Reading a nanobody interface on a Mur ligase domain, one swap at a time

The target is a Mur ligase C-terminal domain-containing protein from Bacillota.

Target sequence: MQKFFGRLEPVPNKLDLNILLDYAHTPSSLKNVLETVTAYAKGRVICAWGVGGDRDTAKRPIMGEISGKFADYTILMSDQVRGEDPEKILREIEAGLKNITKNYEIVIDRKEGIEKAIRMAKKEDTILIPGFRT

Starting nanobody, the first incumbent, numbered straight along the chain: QVQLVETGGGLVQPGGSLRLSCTASGFTVSDYIMTWYRQAPGKQRELVAVILTTGGRTNYTDSVRGRFTISRDNTKNMVYLQMNSLKPEDTAVYYCNVKGFSSWGQGTQVTVSS

Here is the predicted structure of the unmutated complex.
């Protein structure tokens, strides 16, 4: 995969887990990466993500809806909040997600969210962490 | 309400073929990733095939790749599983579902036996 188009970078680990990082941070890119992962996944697709605080809040519920439709489980967690209340960001994403599925949870702390995804994953599951950027 | 009704199962000899149908109501199949699962006696339900929303892309579990074909008819709101070269180990109840949904239909029994 190209580094700058839905890169899907594997995270090396000793847990025998399929953990993928990706730049996806828009509705269309999130849908595309989730479907790409689903095309090759042998198990569940667990999507652990959030959006940064800043300017385009209208995409938040739309991306929540997409995560609900295309992932098997969603962990909503903080990203770079840039002074915005992290819980507010996640509740705005949840507003779209809750209309689609109950298969999600909010784990405000990003490290704890990633750890939860790892703990719940089984051998054939894929953990996707979109919105990864510097 | 959302309903998924599987049909087309039956008894077939090894090497035979069956076509399963899934009639969906309460939602549009083209908006979702649609799946076929199967459950043999005493085993967990396992994924067999998926069909994606974009480009009709598909994926299969290794044991059925090259023998089974998932497809979708958006005008009839239906999903199909064409099963060729059937083996005794394909014996199971087959379920159609939307990816990530926790509700299941009754399924359709496929029995491959000489």
């Amino acid at each position: 995969m190209q580094k700058f188009f839905g890169r899907l970078e594997p995270v090396p680990n000793k847990l025998d887990l399929n953990i993928l990082l990706d730049y996806a941070h828009t509705p269309s890119s999130l849908k595309n990466v989730l479907e790409t992962v689903t095309a090759y996944a042998k198990g569940r697709v667990i999507c652990a993500w959030g959006v940064g605080g800043d300017r385009d809040t209208a995409k938040r519920p739309i991306m929540g809806e997409i995560s609900g439709k295309f992932a098997d489980y969603t962990i909503l967690m903080s990203d770079q909040v840039r002074g915005e209340d992290p819980e507010k960001i996640l509740r705005e994403i949840e507003a779209g997600l809750k209309n689609i599925t109950k298969n999600y949870e909010i784990v405000i702390d990003r490290k704890e969210g990633i750890e939860k995804a790892i703990r719940m994953a089984k051998k054939e599951d894929t953990i996707l962490i979109p919105g990864f950027r510097t | 309400q959302v309903q998924l009704v599987e049909t087309g199962g039956g008894l077939v000899q090894p090497g035979g073929s069956l076509r399963l149908s899934c009639t969906a109501s309460g939602f549009t199949v083209s908006d979702y990733i649609m799946t076929w699962y199967r459950q043999a006696p005493g085993k967990q339900r396992e994924l067999v095939a998926v069909i994606l929303t974009t480009g009709g892309r598909t994926n299969y579990t290794d044991s059925v790749r090259g023998r089974f074909t998932i497809s979708r008819d958006n005008t009839k709101n239906m999903v199909y599983l064409q099963m060729n070269s059937l083996k005794p180990e394909d014996t199971a109840v087959y379920y159609c579902n939307v990816k990530g949904f926790s509700s299941w239909g009754q399924g359709t029994q496929v029995t491959v036996s000489s």

Every structure and every binding outcome below is computed by a structure prediction model; no assay has tested any of them.

1. Tighter or looser binding after p.Ile33Leu/p.Leu52Tyr? Looser, and by a wide margin, the model predicts. In the incumbent, Ile33 in CDR1 rests against target Glu35, Thr38 and Phe70, while Leu52 in CDR2 covers target Glu35, Thr38 and Ala39. The variant gets no pose the model trusts, so its new contacts can't be read. Tyr is bulkier and more polar than Leu, which may not suit position 52, but the two swaps aren't separated. The incumbent stays.

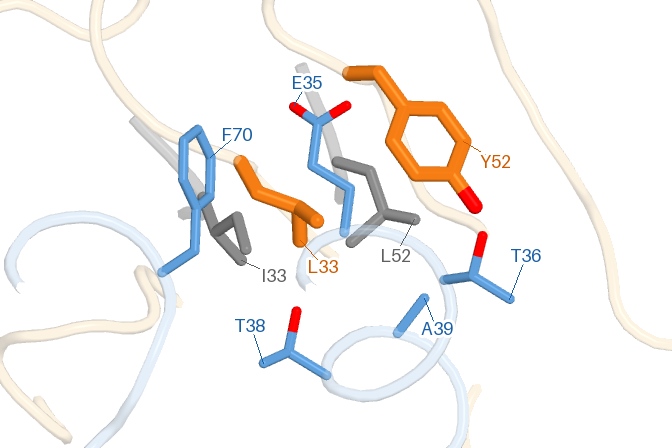
p.Ile33Leu/p.Leu52Tyr in close-up, with old side chains gray, new ones orange, and target residues including Glu35, Thr38 and Phe70 blue. In every panel, a dashed line is a polar contact in that particular model; the description keeps to bonds found in a majority of the models.

2. Could you give me your best estimate of whether p.Ile33Glu strengthens, weakens or preserves binding to the target? Weakens it greatly, by this estimate. Ile33 is a greasy side chain lying against target Glu35, Thr38 and Phe70. Glu brings a negative charge to a spot that already faces the negative target Glu35 and the greasy target Phe70, a likely reason for the loss. The model finds no reliable placement for this variant, and the incumbent is kept.

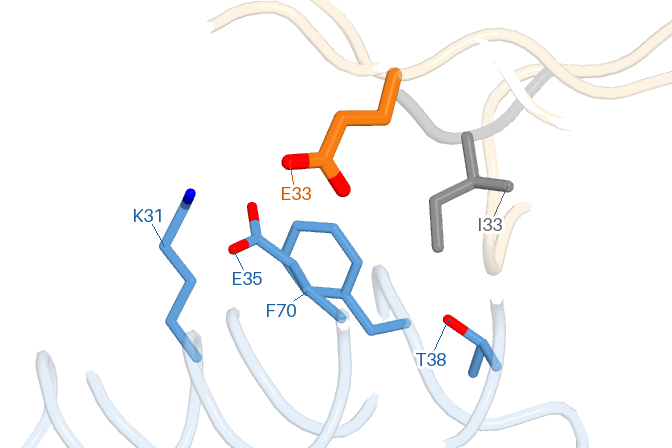
p.Ile33Glu in close-up, with target Lys31, Glu35, Thr38 and Phe70.

3. Tell me if p.Thr53Val/p.Ser102Asn compromises binding. It doesn't; predicted binding improves. In CDR2, Thr53 starts with side-chain hydrogen bonds to target Lys31 and Glu35. Val53 can't make those, but it keeps the backbone hydrogen bond to Glu35 and its place against target Phe70. In CDR3, Asn102 only grazes target Asn103, where Ser102 had no steady contact. Lys99 now also lies against Phe70, yet Asn59 and Gly100 each lose a hydrogen bond. This mixed tally doesn't explain the gain, and neither swap can claim it alone. The variant becomes the incumbent.

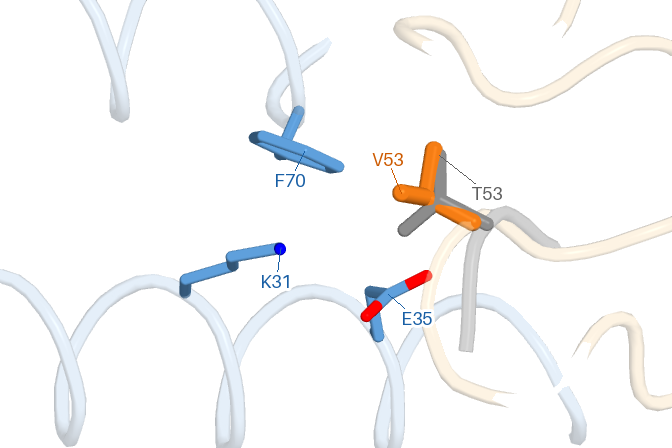
p.Thr53Val in close-up, with target Lys31, Glu35 and Phe70.

4. If we make p.Tyr32Asp/p.Ile33Tyr/p.Asn102Gln, do we lose affinity? Yes, predicted affinity falls sharply. In the incumbent, the CDR1 neighbors Tyr32 and Ile33 cover target Lys69 and target Thr38 and Phe70, respectively; Asn102 adds little. Asp32 could attract the positive Lys69, but it gives up the broad aromatic ring, and Tyr33 puts a larger, more polar group where Ile sat. Either change might hurt. With no dependable pose and three swaps together, the blame can't be assigned. The incumbent holds.

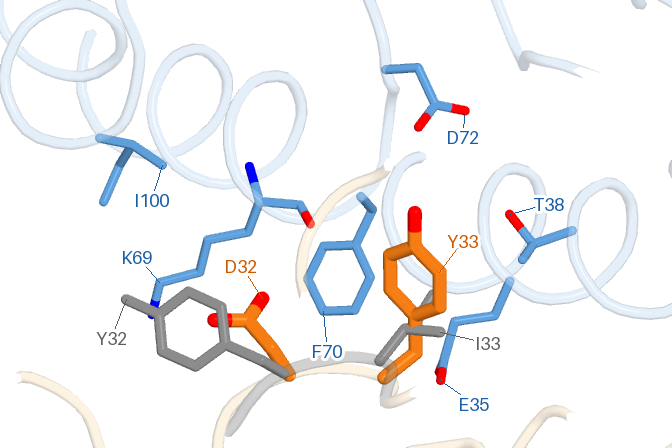
p.Tyr32Asp and p.Ile33Tyr, laid onto the earlier design's pose, with target residues including Thr38, Lys69 and Phe70.

5. Tighter or looser binding after p.Tyr32Phe/p.Leu52Lys? Much looser, in the model's view. Tyr32 sits on target Lys69, and Leu52 lies against target Glu35. Phe keeps the aromatic ring and drops only the hydroxyl, so it is the milder change. Lys52 could attract the negative Glu35, but it replaces a greasy side chain with a long charged one, perhaps the costlier move. The predicted pose is too uncertain to settle it. The incumbent remains.

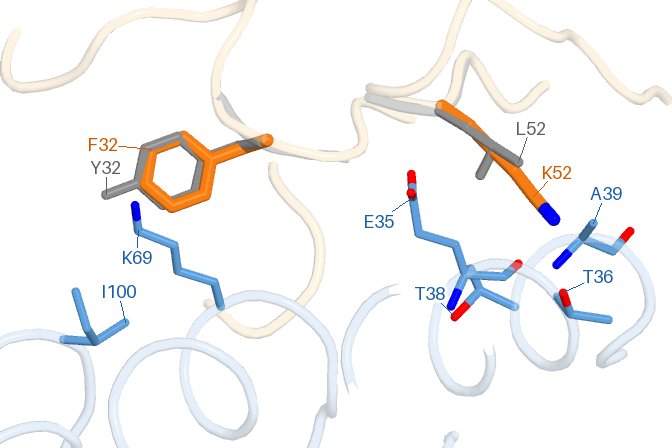
p.Tyr32Phe and p.Leu52Lys, laid onto the earlier design's pose, with target residues including Glu35, Ala39 and Lys69.

6. Could you give me your best estimate of whether p.Leu52Val strengthens, weakens or preserves binding to the target? Weakens it, by this estimate, though less drastically than the swaps above that lost their pose. Val52 still touches target Glu35, as Leu52 does, and the neighboring Val53 even picks up target Lys31. The listed contacts therefore don't account for the drop. Val is greasy but smaller than Leu, so it may simply fill the space less well. The incumbent keeps Leu52.

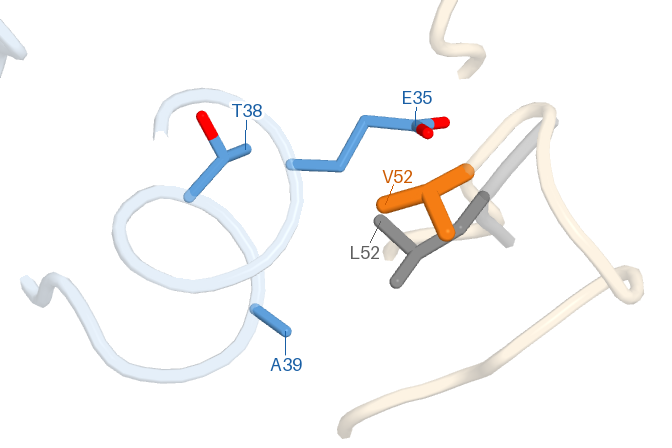
p.Leu52Val in close-up, with target Glu35, Thr38 and Ala39.

7. Tell me if p.Phe101Pro compromises binding. It doesn't; the model expects stronger binding. Phe101, in CDR3, lies against target Ile100, and Pro101 makes only a slight contact there. Losing aromatic surface beside a greasy residue would usually look like a cost, so the contacts don't explain this gain. As the only swap made, though, it earns the credit, and Pro101 joins the incumbent.

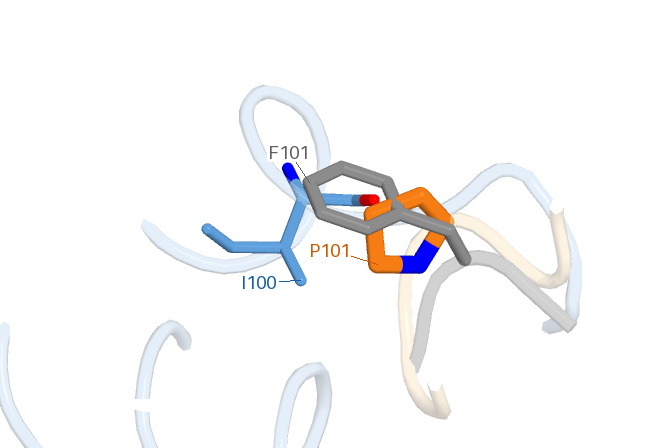
p.Phe101Pro in close-up, with target Ile100.

8. If we make p.Arg57Ser/p.Gly100Arg, do we lose affinity? Yes, a large loss is predicted. Arg57 in CDR2 makes only faint contact with target Ala39 and Tyr40 in the incumbent. Gly100 in CDR3 forms a backbone hydrogen bond to target Thr101. Going from no side chain to the long, charged one of Arg probably crowds that close approach, though Arg57Ser may contribute. The model has no firm pose to show, and the incumbent stands.

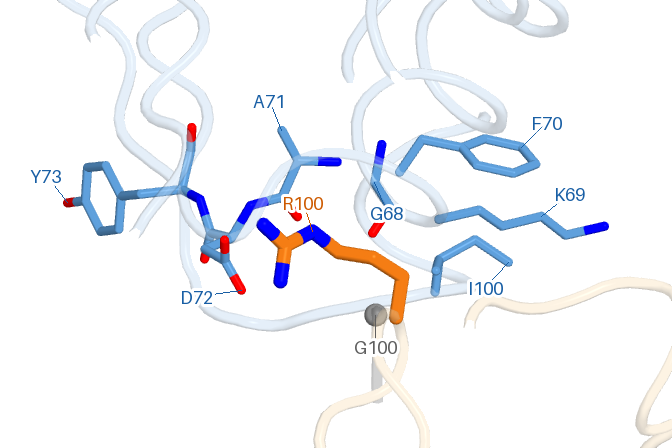
p.Gly100Arg, laid onto the earlier design's pose, with target residues including Lys69, Asp72 and Ile100.

9. Tighter or looser binding after p.Tyr32Trp/p.Val53Thr/p.Gly56Asp? Tighter, according to the prediction. Trp32 still covers target Lys69 and now reaches target Ile100 too, as a larger aromatic side chain might. Thr53 keeps the backbone hydrogen bond to target Glu35 and the contact with Phe70, and adds a side-chain hydrogen bond to Glu35. Asp56 has no steady contact. Elsewhere, the backbone of Asp31 bonds to target Lys69, and the Asn59 side chain bonds to the backbones of target Thr38 and Ala41. The three swaps share the credit, and the variant becomes the incumbent.

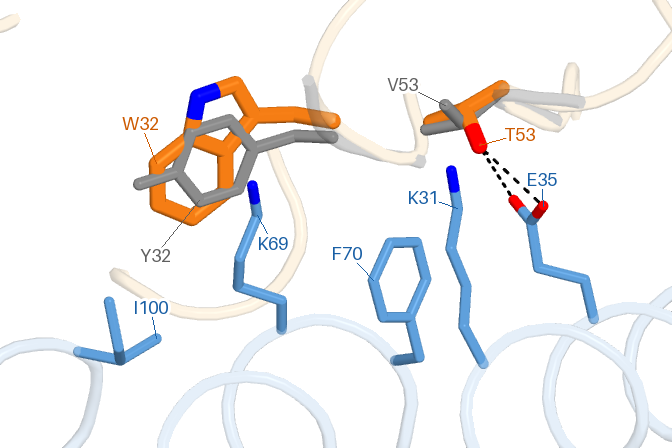
p.Tyr32Trp and p.Val53Thr in close-up, with target Lys31, Glu35, Lys69, Phe70 and Ile100.

10. Could you give me your best estimate of whether p.Gly100Ser strengthens, weakens or preserves binding to the target? Weakens it severely, by this estimate. The backbone hydrogen bond from Gly100 to target Thr101 disappears. Ser100 instead bonds through its side chain to the backbone of target Gly68 and rests on Lys69. Asn59 loses its bond to Thr38, and Lys99 loses Phe70. Even a small side chain seems to be too much here. Gly100 stays in the incumbent.

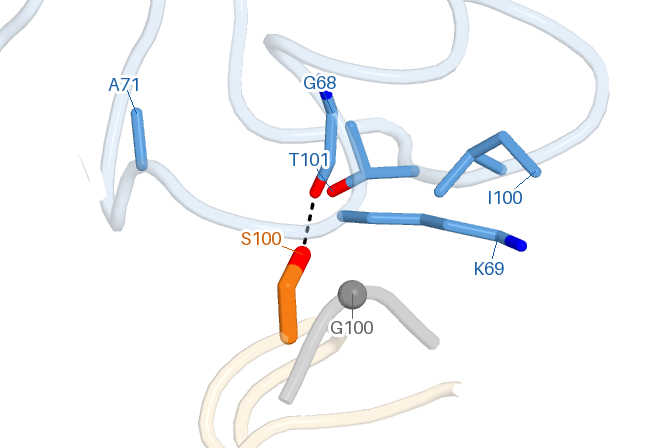
p.Gly100Ser in close-up, with target Gly68, Lys69, Ala71, Ile100 and Thr101.

11. Tell me if p.Trp32Tyr/p.Pro101Tyr/p.Asn102Ser compromises binding. Yes, predicted binding is badly compromised. Tyr32 holds on to target Lys69 but loses Ile100, and Tyr101 and Ser102 find no steady partner. The Asp31 backbone bond to Lys69 goes as well, while Ile33 gains contact with Glu35. The smaller ring at 32 may cover less of the target, but the three swaps can't be told apart. The incumbent is unchanged.

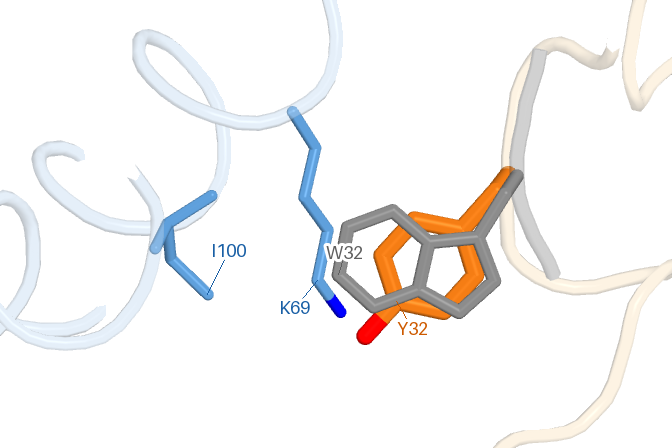
p.Trp32Tyr in close-up, with target Lys69 and Ile100.

12. If we make p.Trp32Tyr/p.Arg57Ser/p.Pro101Tyr, do we lose affinity? Yes, and the predicted fall is large. Tyr101 does lie against target Ile100 this time, while Tyr32 no longer does. Ser57 loses the light touch of Arg57 on target Thr36. Ile33 gains Glu35 and Lys99 gains Ala71, but the hydrogen bonds from Asp31 to Lys69 and from Asn59 to Thr38 and Ala41 vanish. Those lost polar contacts may outweigh the gains, whichever swap is responsible. The incumbent carries on.

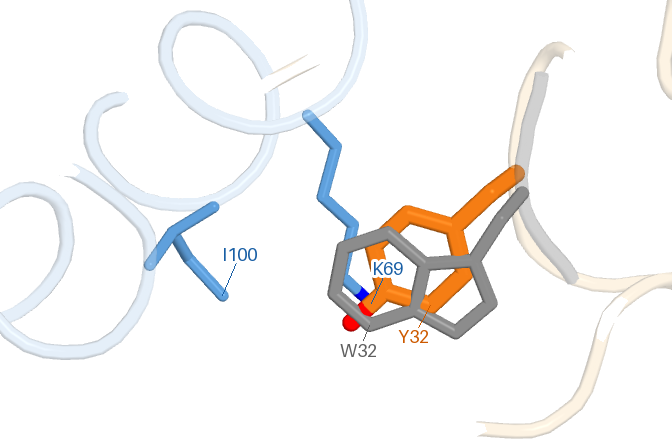
p.Trp32Tyr in close-up, with target Lys69 and Ile100.

13. Tighter or looser binding after p.Asp31Asn/p.Trp32Tyr/p.Thr53Gly? Far looser, by the model's reckoning. Asn31 trades a backbone hydrogen bond to target Lys69 for a glancing contact, and Tyr32 again misses Ile100. Gly53 keeps the backbone bond to Glu35 but, having no side chain, gives up the second bond and the contact with Phe70. Asn59 also loses its bonds to Thr38 and Ala41. The losses are spread out, so no single swap can be blamed. The incumbent survives.

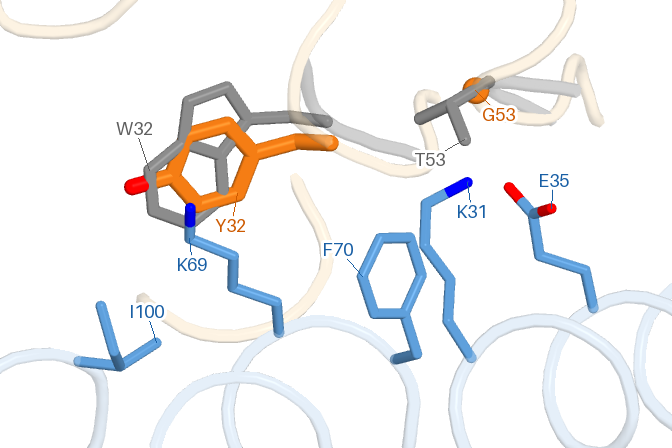
p.Trp32Tyr and p.Thr53Gly in close-up, with target Lys31, Glu35, Lys69, Phe70 and Ile100.

14. Could you give me your best estimate of whether p.Asp31Ser/p.Thr58Ile strengthens, weakens or preserves binding to the target? Weakens it, by this estimate. Ser31 keeps the backbone hydrogen bond to target Lys69. Ile58, in CDR2, loses the faint contact Thr58 had with target Ala39. The larger change is nearby: Thr54 drops both its hydrogen bonds to Glu35, and Asn59 drops the one to Thr38. Those losses plausibly explain the result, but not which swap causes them. The incumbent stays put.

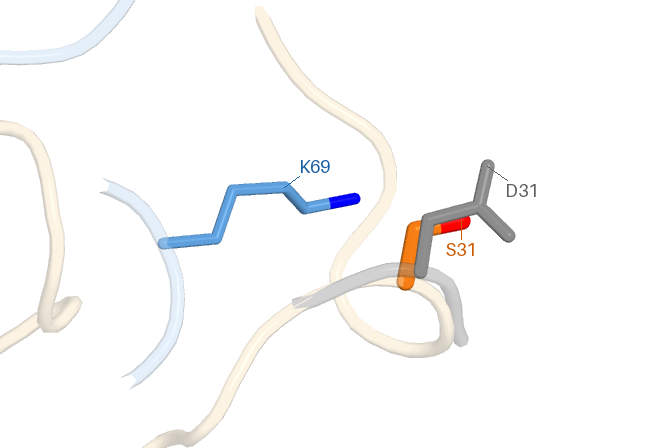
p.Asp31Ser in close-up, with target Lys69.

15. Tell me if p.Leu52Asn/p.Lys99Arg compromises binding. Yes, severely, the model predicts. Leu52 covers target Glu35, Thr38 and Ala39, while Lys99 in CDR3 forms a salt bridge with target Asp72 and lies against Phe70. Arg keeps the positive charge, so the polar Asn in place of greasy Leu may matter more. That remains a guess, since the pose can't be relied on. The incumbent is not replaced.

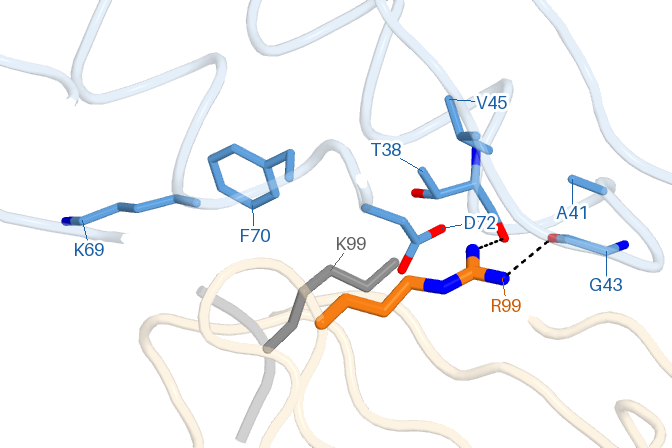
p.Lys99Arg in close-up, with target residues including Lys69, Phe70 and Asp72.

The overall best is therefore the variant from question 9. It differs from the start by p.Tyr32Trp/p.Gly56Asp/p.Phe101Pro/p.Ser102Asn, with Thr53 back in place. It is predicted to bind far better than the start, and the model is moderately confident in its interface.

Final sequence: QVQLVETGGGLVQPGGSLRLSCTASGFTVSDWIMTWYRQAPGKQRELVAVILTTGDRTNYTDSVRGRFTISRDNTKNMVYLQMNSLKPEDTAVYYCNVKGPNSWGQGTQVTVSS

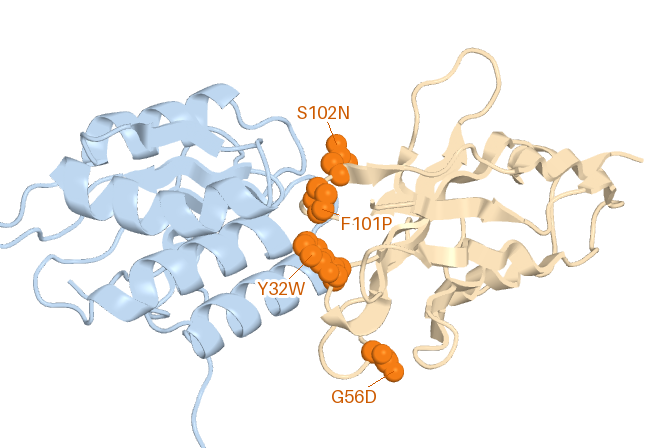
The whole final complex, target pale blue and binder pale orange, with the side chains that differ from the start as orange spheres.

What does this target want from a binder? The predictions favor a greasy center with polar contacts around it. Position 33 favors Ile against target Phe70; Glu there fails on its own, and Leu and Tyr fail in company. Position 52 favors Leu: Val alone is weaker, and Tyr, Lys and Asn all sit in failed combinations. Position 100 favors Gly, since Ser alone costs a great deal. Position 101 favors Pro over Phe, for reasons the contacts don't show.

Other lessons are less certain. An aromatic at 32 suits target Lys69, and Trp also reaches Ile100, but its benefit is never isolated. Thr and Val at 53 both appear in improved designs, while Gly appears only in a failed one. Thr54 and Asn59 supply hydrogen bonds worth protecting, and Lys99 pairs with target Asp72; whether Arg could replace it is open. Above all, the predictions advise against a negative charge at 33, a smaller side chain at 52 and any side chain at 100.